Binder variants against a Sphingobacterium Aha1-like domain

The binder covers a surface of the Activator of Hsp90 ATPase homologue 1/2-like C-terminal domain-containing protein from Sphingobacterium, where strands, loops and a helical stretch bring aromatic side chains and methionines together with several acidic residues. The structures and effects reported here come from a structural model and, however plausible, remain unmeasured predictions.

Target sequence: MDTSNKATFTFSKDKKSVEITRHFNAPLPLVWKAWTEAAILDKWWAPKPWKSETRKMLFANEGQRLYCMCGPAGERSWGLITFHDIKPQVGFAITDAFCDESGRVNNDFPSTHWEIRLEEKEGTNLVNVLTSSKEEDMKQLIDMGFQEGYAMALDNLEEWLRGQKT

Starting sequence of the 70-residue binder: MTEEEREELKDRFRRIFKNPKYRKLFLEHLGENPDDVDDEYLDILIEQMVEENDRESIFAYLSVIFGRAR

Co-folded model of the target and the binder:
């Protein structure tokens, strides 16, 4: 496995945002599909051995993805993504929140805001910007394994993309 | 994992669980009643989680259950 293409995490000075970058040796339209189609998201979104199971998804402005992160011991953790600012094959934004299986948001946990951008450059550069309202929320996400979990998910995406070439 | 890496992970869980909401979530996922678990028993559960699992499994659990910011 080529590990030289790991994700890079760069935090803002106010510590309220992080920019995540990763290069994929894959065509932009394929990476776009992987970020926008439920069947493909379910193949890479969860760090192993967890699995993502999308219950419903509408990829449109103000559309939503209701999904479950399903653990190896039967654990289930629901999320609700709302899509914003879709620019086909360029990018979009999301709000991601913990919820119950009916999609009712759990206000005990913060939601997050993401910007996703794809850039064609001898393959595809992924640029994410994750923003929190407070520095303390960002520190907690780091303590809770956000960087490691997302890096593992992006490794799954790279693996899936490589499988499409063969 | 090294013993040093395992101790860092145990400390990470302890920091997270200073917040009662996250402690409750952890205990409920383990099938425990949060009202029945004192700090000593919580520490035993943390030690079991970290000692019985590899690094990747621990971070997958942490990030999915607590740190989902994707």
């Amino acid at each position: 496995m080529d590990t030289s293409n790991k994700a890079t995490f760069t935090f803002s000075k106010d510590k309220k945002s992080v920019e995540i970058t990763r290069h994929f040796n894959a065509p932009l339209p394929l990476v776009w599909k992987a970020w926008t189609e439920a069947a493909i998201l379910d193949k890479w979104w969860a760090p192993k051995p967890w699995k993502s199971e999308t219950r419903k998804m509408l990829f449109a402005n103000e559309g939503q993805r209701l999904y479950c992160m399903c653990g190896p011991a039967g654990e289930r953790s629901w999320g609700l993504i709302t899509f914003h600012d879709i620019k086909p094959q360029v990018g979009f934004a999301i709000t991601d929140a913990f919820c119950d299986e009916s999609g009712r948001v759990n206000n005990d946990f913060p939601s997050t805001h993401w910007e996703i951008r794809l850039e064609e450059k001898e393959g595809t550069n992924l640029v994410n910007v994750l923003t929190s309202s407070k520095e303390e929320d960002m520190k907690q996400l780091i303590d809770m394994g956000f960087q490691e979990g997302y890096a593992m998910a992006l490794d799954n995406l790279e693996e899936w993309l490589r499988g499409q070439k063969t | 994992m090294t013993e040093e890496e395992r101790e860092e992970l145990k400390d990470r869980f302890r920091r997270i669980f200073k917040n009662p909401k996250y402690r409750k979530l952890f205990l409920e996922h383990l099938g425990e009643n949060p009202d029945d678990v004192d700090d000593e028993y919580l520490d035993i559960l943390i030690e079991q989680m970290v000692e019985e699992n590899d690094r990747e499994s621990i971070f997958a659990y942490l990030s999915v259950i607590f740190g989902r910011a994707r």

At the start, the binder's first helix lies against target Asp143 and Met144, its second against target Asp108 and Phe109, and its fourth across target Pro47, Trp50 and the helical stretch. Its tail reaches target Phe98 and Trp114. Every substitution below is in the binder.

The first variant changes serine 63 to glutamate and phenylalanine 66 to valine, and predicted binding is much weaker. In the starting design, binder Ser63 makes a backbone hydrogen bond with target Met144, and binder Phe66 packs against that methionine. The variant has no reliable modelled placement, so crowding by glutamate and lost packing from valine are only possibilities.

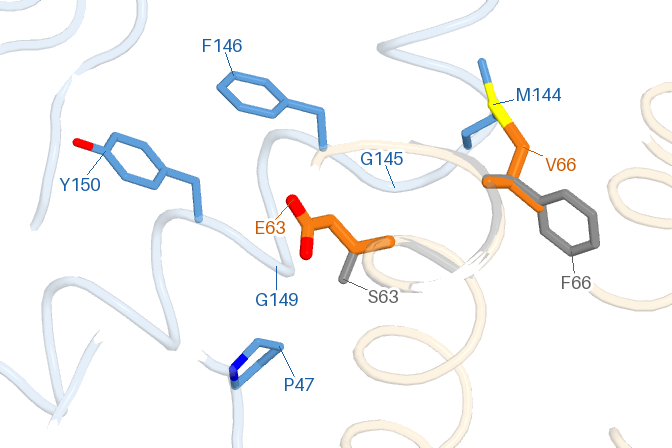
Serine 63 to glutamate and phenylalanine 66 to valine near target Met144 and Gly145, with old side chains gray, new ones orange and target residues blue. Each close-up shows one of several predicted models, with close polar atoms joined by dashes; the discussion ignores those that don't recur across predictions.

With arginine 12 to glutamine and arginine 70 to lysine, computed binding goes down sharply. Binder Arg12 hydrogen-bonds to the backbone of target Ile142 and Asp143, whereas the shorter glutamine only grazes Asp143. Binder Arg70 lies against target Trp45, Trp114 and Tyr150, but lysine ends up at target Phe109. Either lost anchor could matter.

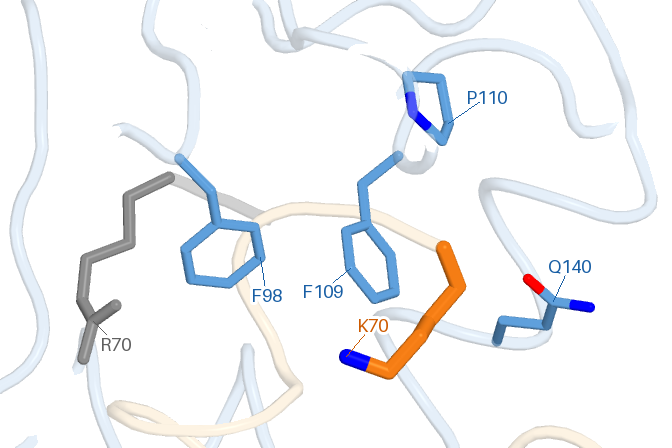
Arginine 70 to lysine near target Phe98 and Phe109, with the old binder laid onto the new pose.

Asparagine 19 to aspartate with arginine 68 to proline comes out ahead in the prediction. Binder Asp19 merely brushes target Gln140. Proline gives up the arginine's hydrogen bonds to target Ser77 and Trp78 and settles against target Thr112, Leu141 and Phe146, while binder Arg70 moves to target Ala97 and Phe98. A rigid, nonpolar ring plausibly suits this largely hydrophobic patch, though its effect is not isolated. Both substitutions are carried forward.

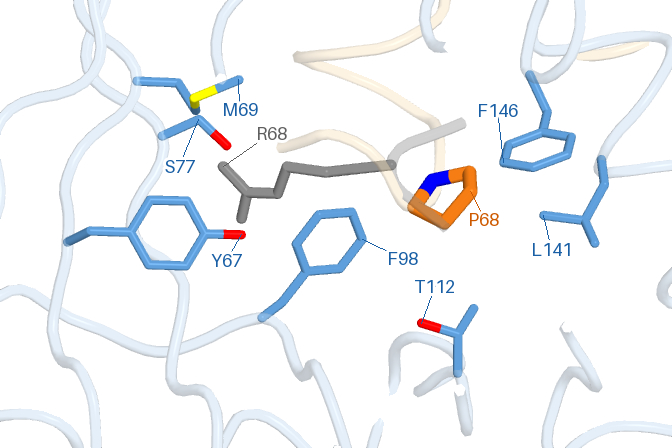
Arginine 68 to proline among target Ser77, Thr112, Leu141 and Phe146.

Valine 64 to threonine and isoleucine 65 to asparagine leave predicted binding about the same. Both binder positions still touch target Trp50, and Thr64 keeps target Met69 while losing target Pro47. Some polarity seems tolerable here, but the pair is not kept.

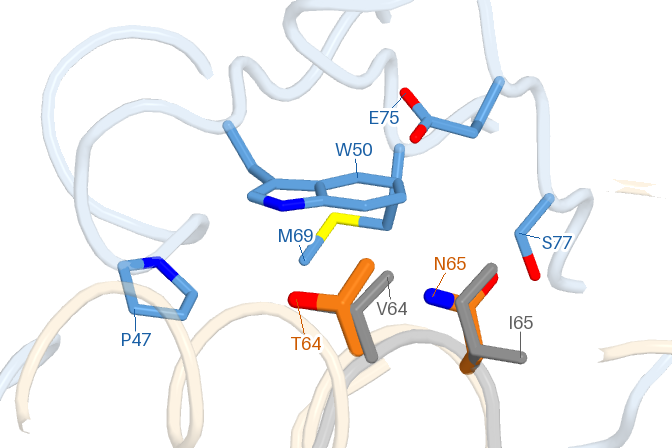
Valine 64 to threonine and isoleucine 65 to asparagine beside target Pro47, Trp50 and Met69.

Lysine 18 to alanine with isoleucine 65 to leucine also comes out level in the prediction. Binder position 18 has no lasting target contact in either form, and leucine covers target Trp50 as isoleucine does. The best design so far is unchanged.

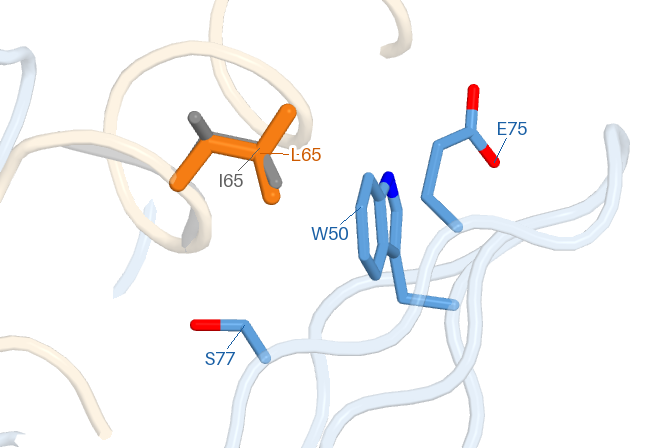
Isoleucine 65 to leucine beside target Trp50.

Changing lysine 21 to asparagine and phenylalanine 59 to leucine is expected to enhance affinity. Binder Asn21 retains the packing on target Asp108 and Phe109, and its amide adds a hydrogen bond to the Asp108 backbone. The smaller Leu59 of the binder leaves target Gly145 but stays on target Glu148, which now forms a salt bridge with binder Arg12. Removing the ring may make room for that pairing. This becomes the best design so far.

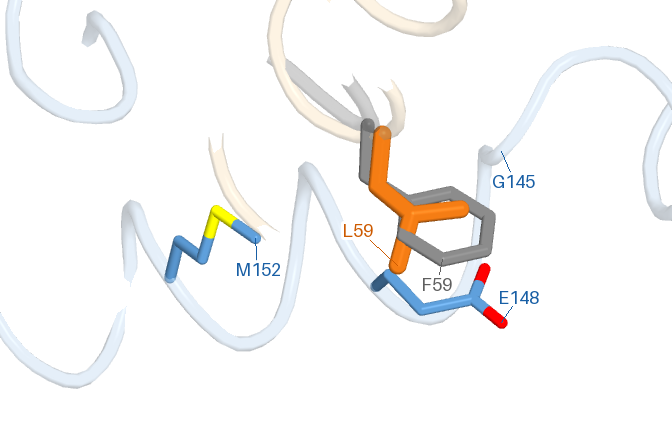
Phenylalanine 59 to leucine near target Gly145, Glu148 and Met152.

For arginine 12 to alanine, leucine 62 to tyrosine and glycine 67 to alanine, computed binding falls steeply. Alanine cannot supply binder Arg12's bonds to target Ile142 and Glu148, and the other substitutions add bulk near target Met144. The model finds no dependable pose, leaving the cause unresolved.

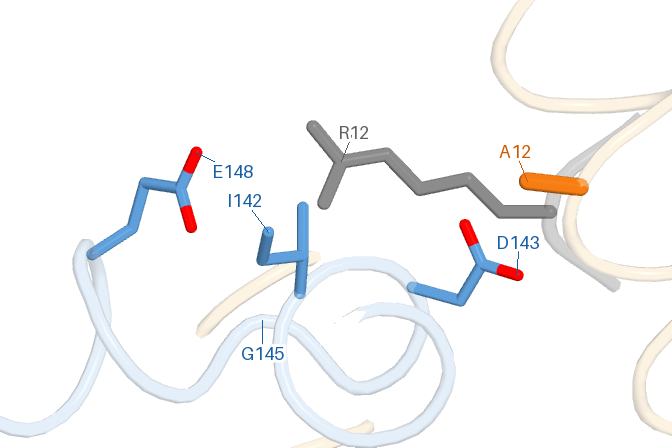
Arginine 12 to alanine near target Ile142, Asp143 and Glu148, with the variant laid onto the earlier design's pose.

Alanine 60 to serine with tyrosine 61 to leucine comes out behind in the prediction. Serine stays on target Pro47 and adds a hydrogen bond to the backbone of target Lys48, and leucine packs on target Trp50, which the tyrosine hardly reaches. Binder Arg15 loses its packing on target Asp143, but the local contacts do not explain the decline.

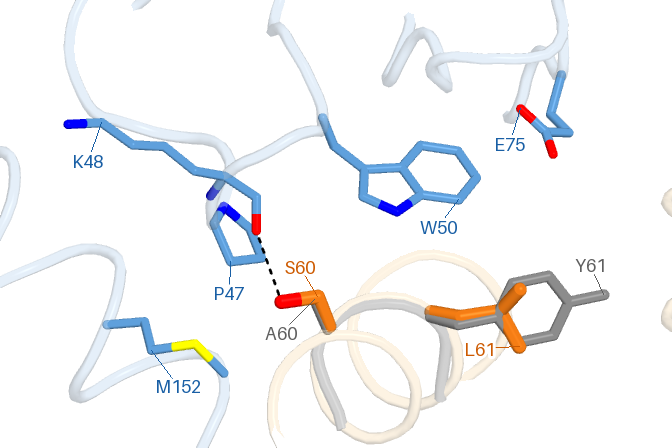
Alanine 60 to serine and tyrosine 61 to leucine near target Pro47, Lys48 and Trp50.

Predicted binding is weaker with arginine 15 to histidine and alanine 60 to valine. The shorter, mostly neutral histidine loses the salt bridge to target Asp143. Valine extends beyond target Pro47 to target Trp50 and Met152, which may amount to crowding instead of useful packing.

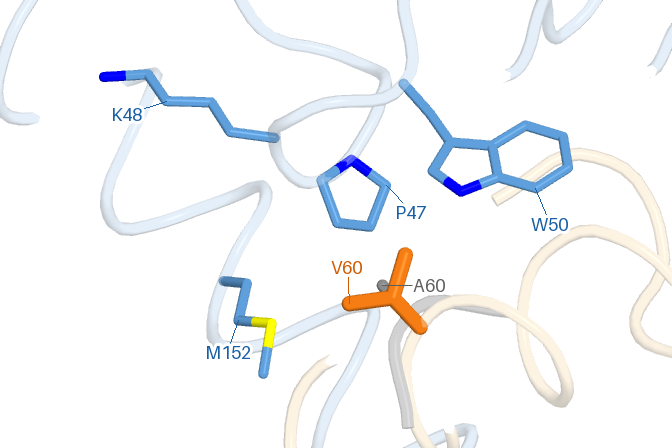
Alanine 60 to valine among target Pro47, Trp50 and Met152.

Asparagine 21 to valine, together with leucine 59 to phenylalanine, is expected to reduce affinity greatly. Valine still touches target Asp108 and Phe109 but has no side-chain donor for the backbone hydrogen bond. The restored phenylalanine sits on target Glu148, and binder Arg12 loses its bond to target Ile142. This supports the earlier pair of substitutions without separating them.

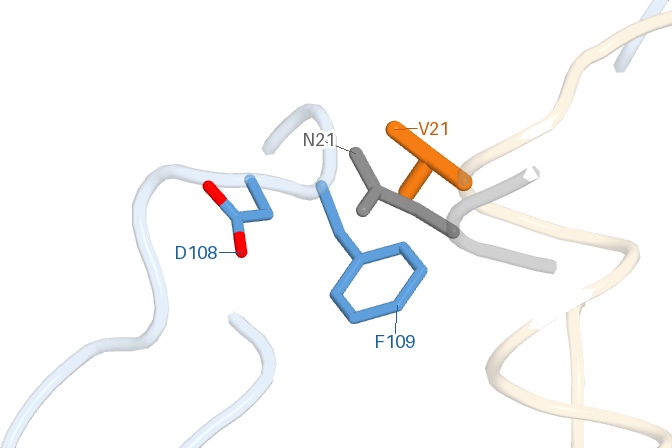
Asparagine 21 to valine beside target Asp108 and Phe109.

A variant with arginine 12 to asparagine, leucine 62 to arginine and arginine 70 to alanine lands far behind in the prediction. Binder Asn12 bonds only to the backbone of target Asp143, and binder Arg62 takes over the salt bridge to target Glu148. Binder Ala70 loses the backbone bonds to target Trp45 and Tyr67, and binder Ser63 loses its bond to target Met144. Relocating the salt bridge apparently does not compensate.

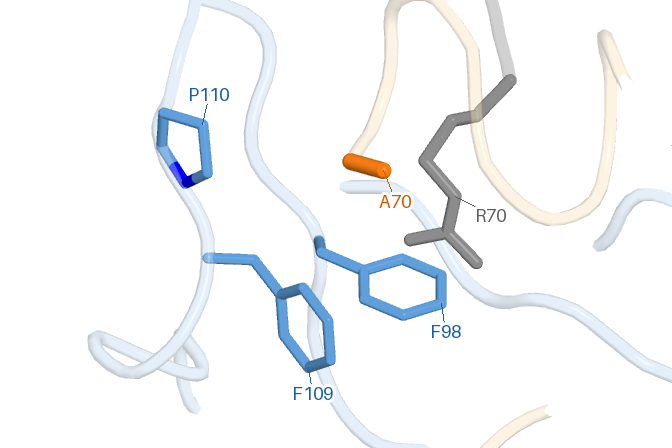
Arginine 70 to alanine near target Phe98 and Phe109, with the old binder laid onto the new pose.

Computed binding drops heavily with leucine 25 to glutamine, alanine 60 to leucine and serine 63 to methionine. Glutamine puts a polar group against target Phe109. Binder Leu60 spreads to target Trp50 and Met152, and binder Met63 to target Pro47, Gly145 and Gly149. Binder Val64 loses target Pro47, suggesting that the added bulk displaces the fourth helix.

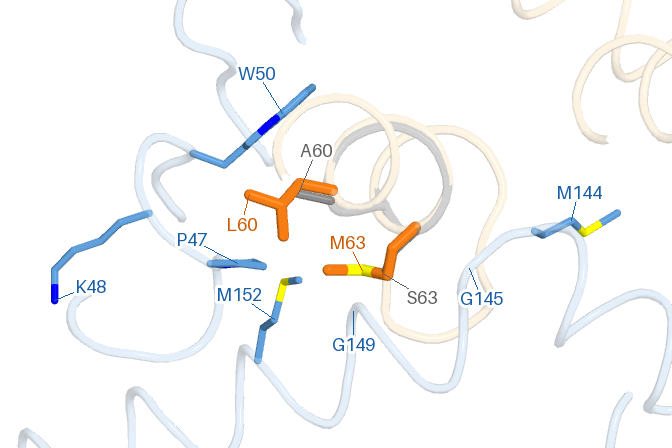
Serine 63 to methionine and alanine 60 to leucine near target Pro47, Trp50, Gly145 and Gly149.

Alanine 60 to isoleucine with arginine 70 to valine makes predicted binding far weaker. Isoleucine reaches target Trp50 and Met152, like valine and leucine before it. Binder Val70 touches target Tyr150 but lacks the backbone bonds to target Trp45 and Tyr67. Both crowding and a looser tail could contribute.

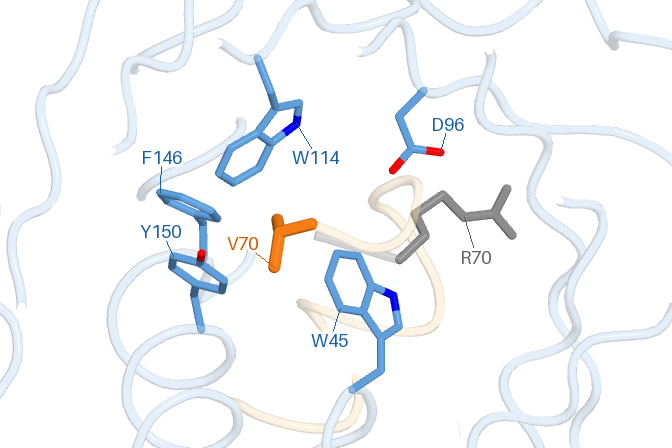
Arginine 70 to valine near target Trp45 and Tyr150, with the old binder laid onto the new pose.

Tyrosine 61 to histidine, valine 64 to glutamine and arginine 70 to alanine are together expected to reduce affinity severely. Glutamine replaces a compact side chain nestled among target Pro47, Trp50 and Met69, and the terminal arginine is again removed. No trustworthy pose emerges, so the new contacts are unknown.

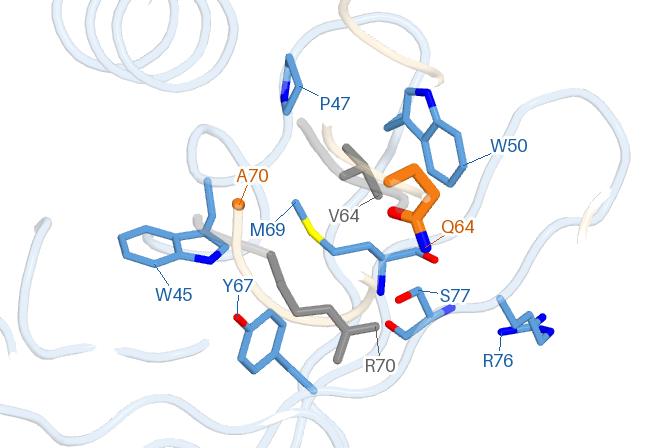
Arginine 70 to alanine and valine 64 to glutamine near target Trp45, Trp50 and Tyr67, with the variant laid onto the earlier design's pose.

With glutamate 56 to aspartate, leucine 62 to methionine and alanine 69 to glycine, computed binding goes up. The first two keep their partners, target Met152 and Met144 respectively. Binder Ala69 only skims target Trp114, whereas glycine makes backbone hydrogen bonds to target Trp45 and Asp96. Its conformational freedom may let the tail reach them, though all three substitutions share the result and are carried forward.

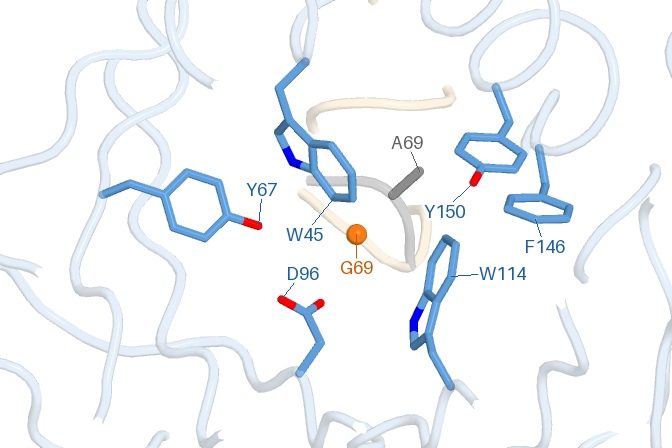
Alanine 69 to glycine near target Trp45, Asp96 and Trp114.

Tyrosine 22 to alanine with arginine 55 to leucine gives much weaker predicted binding. The tyrosine ring spans target Phe109 and Met144, while alanine scarcely reaches Phe109. Binder Arg55 has only a marginal contact with target Glu148 to lose, so the missing ring is the likelier cause.

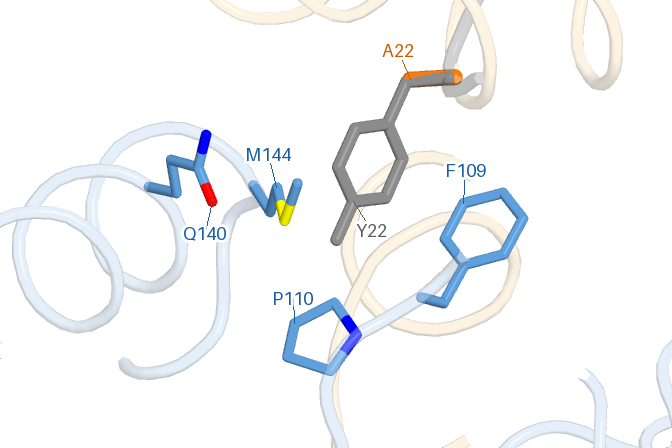
Tyrosine 22 to alanine near target Phe109 and Met144.

Asparagine 21 to leucine, leucine 25 to phenylalanine and histidine 29 to asparagine lower computed binding. Packing on target Phe109 persists, and binder position 29 loses only faint contacts with target Glu75 and Arg76. As with valine at binder position 21, the hydrogen bond to target Asp108 disappears, a plausible cost.

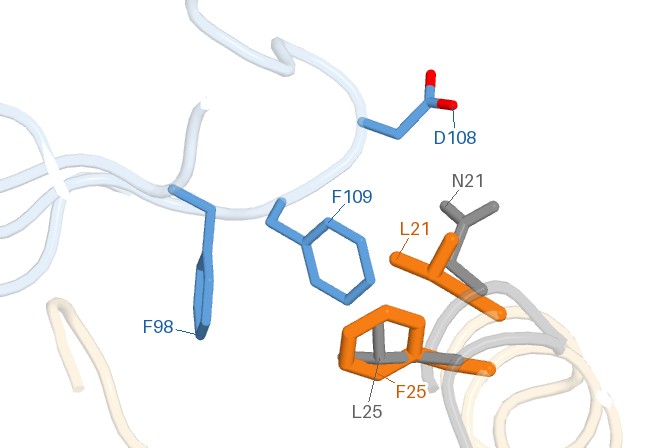
Asparagine 21 to leucine and leucine 25 to phenylalanine beside target Asp108 and Phe109.

Asparagine 21 to tyrosine with serine 63 to histidine trails by a wide margin in the prediction. Tyrosine loses steady contact with the target altogether. Histidine keeps the backbone bond to target Met144 but pushes against target Pro47, Phe146, Gly149 and Tyr150, again suggesting limited room at binder position 63.

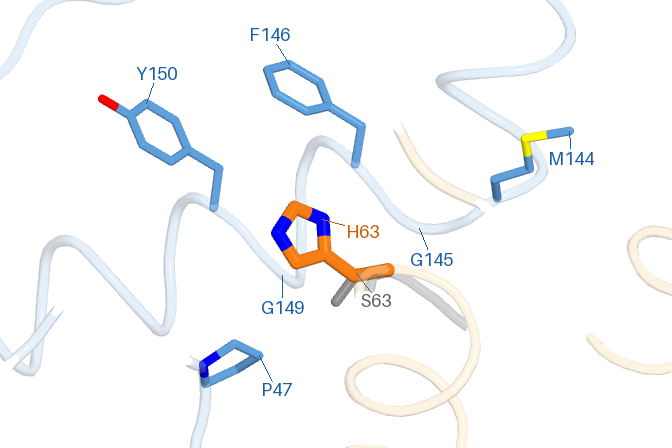
Serine 63 to histidine among target Pro47, Phe146, Gly149 and Tyr150.

Isoleucine 16 to valine and phenylalanine 66 to leucine are expected to reduce affinity. Both smaller side chains still touch target Met144, while binder Pro68 loses target Phe146. Thinner coverage of the methionine is a possible reason, although the contacts do not establish it.

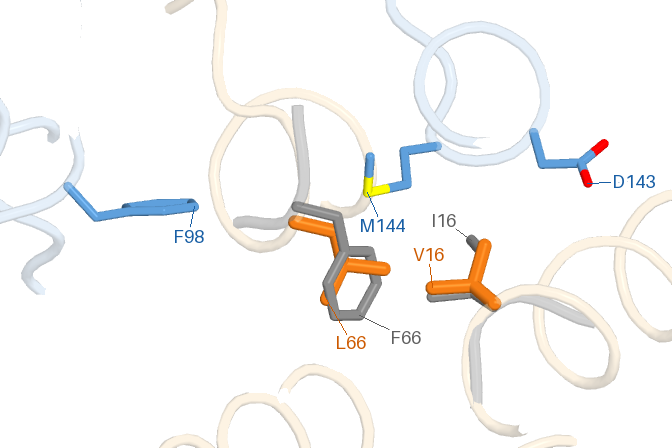
Isoleucine 16 to valine and phenylalanine 66 to leucine near target Asp143 and Met144.

The best design overall carries asparagine 19 to aspartate, lysine 21 to asparagine, glutamate 56 to aspartate, phenylalanine 59 to leucine, leucine 62 to methionine, arginine 68 to proline and alanine 69 to glycine. Its predicted binding is far stronger than that of the start, and its interface is modelled with confidence.

Final sequence: MTEEEREELKDRFRRIFKDPNYRKLFLEHLGENPDDVDDEYLDILIEQMVEENDRDSILAYMSVIFGPGR

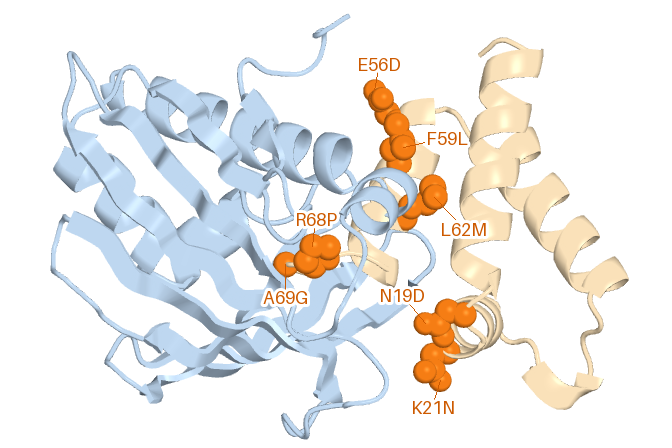
The final complex, with the target pale blue, the binder pale orange and side chains that differ from the start as orange spheres.

Because substitutions arrive in groups, the preferences at single positions are inferences. The predictions favor enclosing target Met144 with binder Ile16, Tyr22, Met62 and Phe66, with binder Tyr22 and Leu25 covering target Phe109. They favor arginines at binder positions 12 and 15 for target Glu148 and Asp143, leucine at nearby binder position 59, and asparagine at binder position 21 for the backbone of target Asp108. Along the binder's fourth helix, Ala60 and Ser63 are best left small, while positions 64 and 65 tolerate modest polar side chains against target Trp50.

In the binder's tail, the predictions favor Pro68 against target Leu141 and Phe146, Gly69 bonding to target Trp45 and Asp96, and Arg70, which in the final design bonds to target Tyr67 and Ser77. They argue against replacing binder Arg12, Arg15 or Arg70, shrinking the side chains around target Met144, and adding bulk at binder positions 60 and 63, even when that bulk touches more of the target.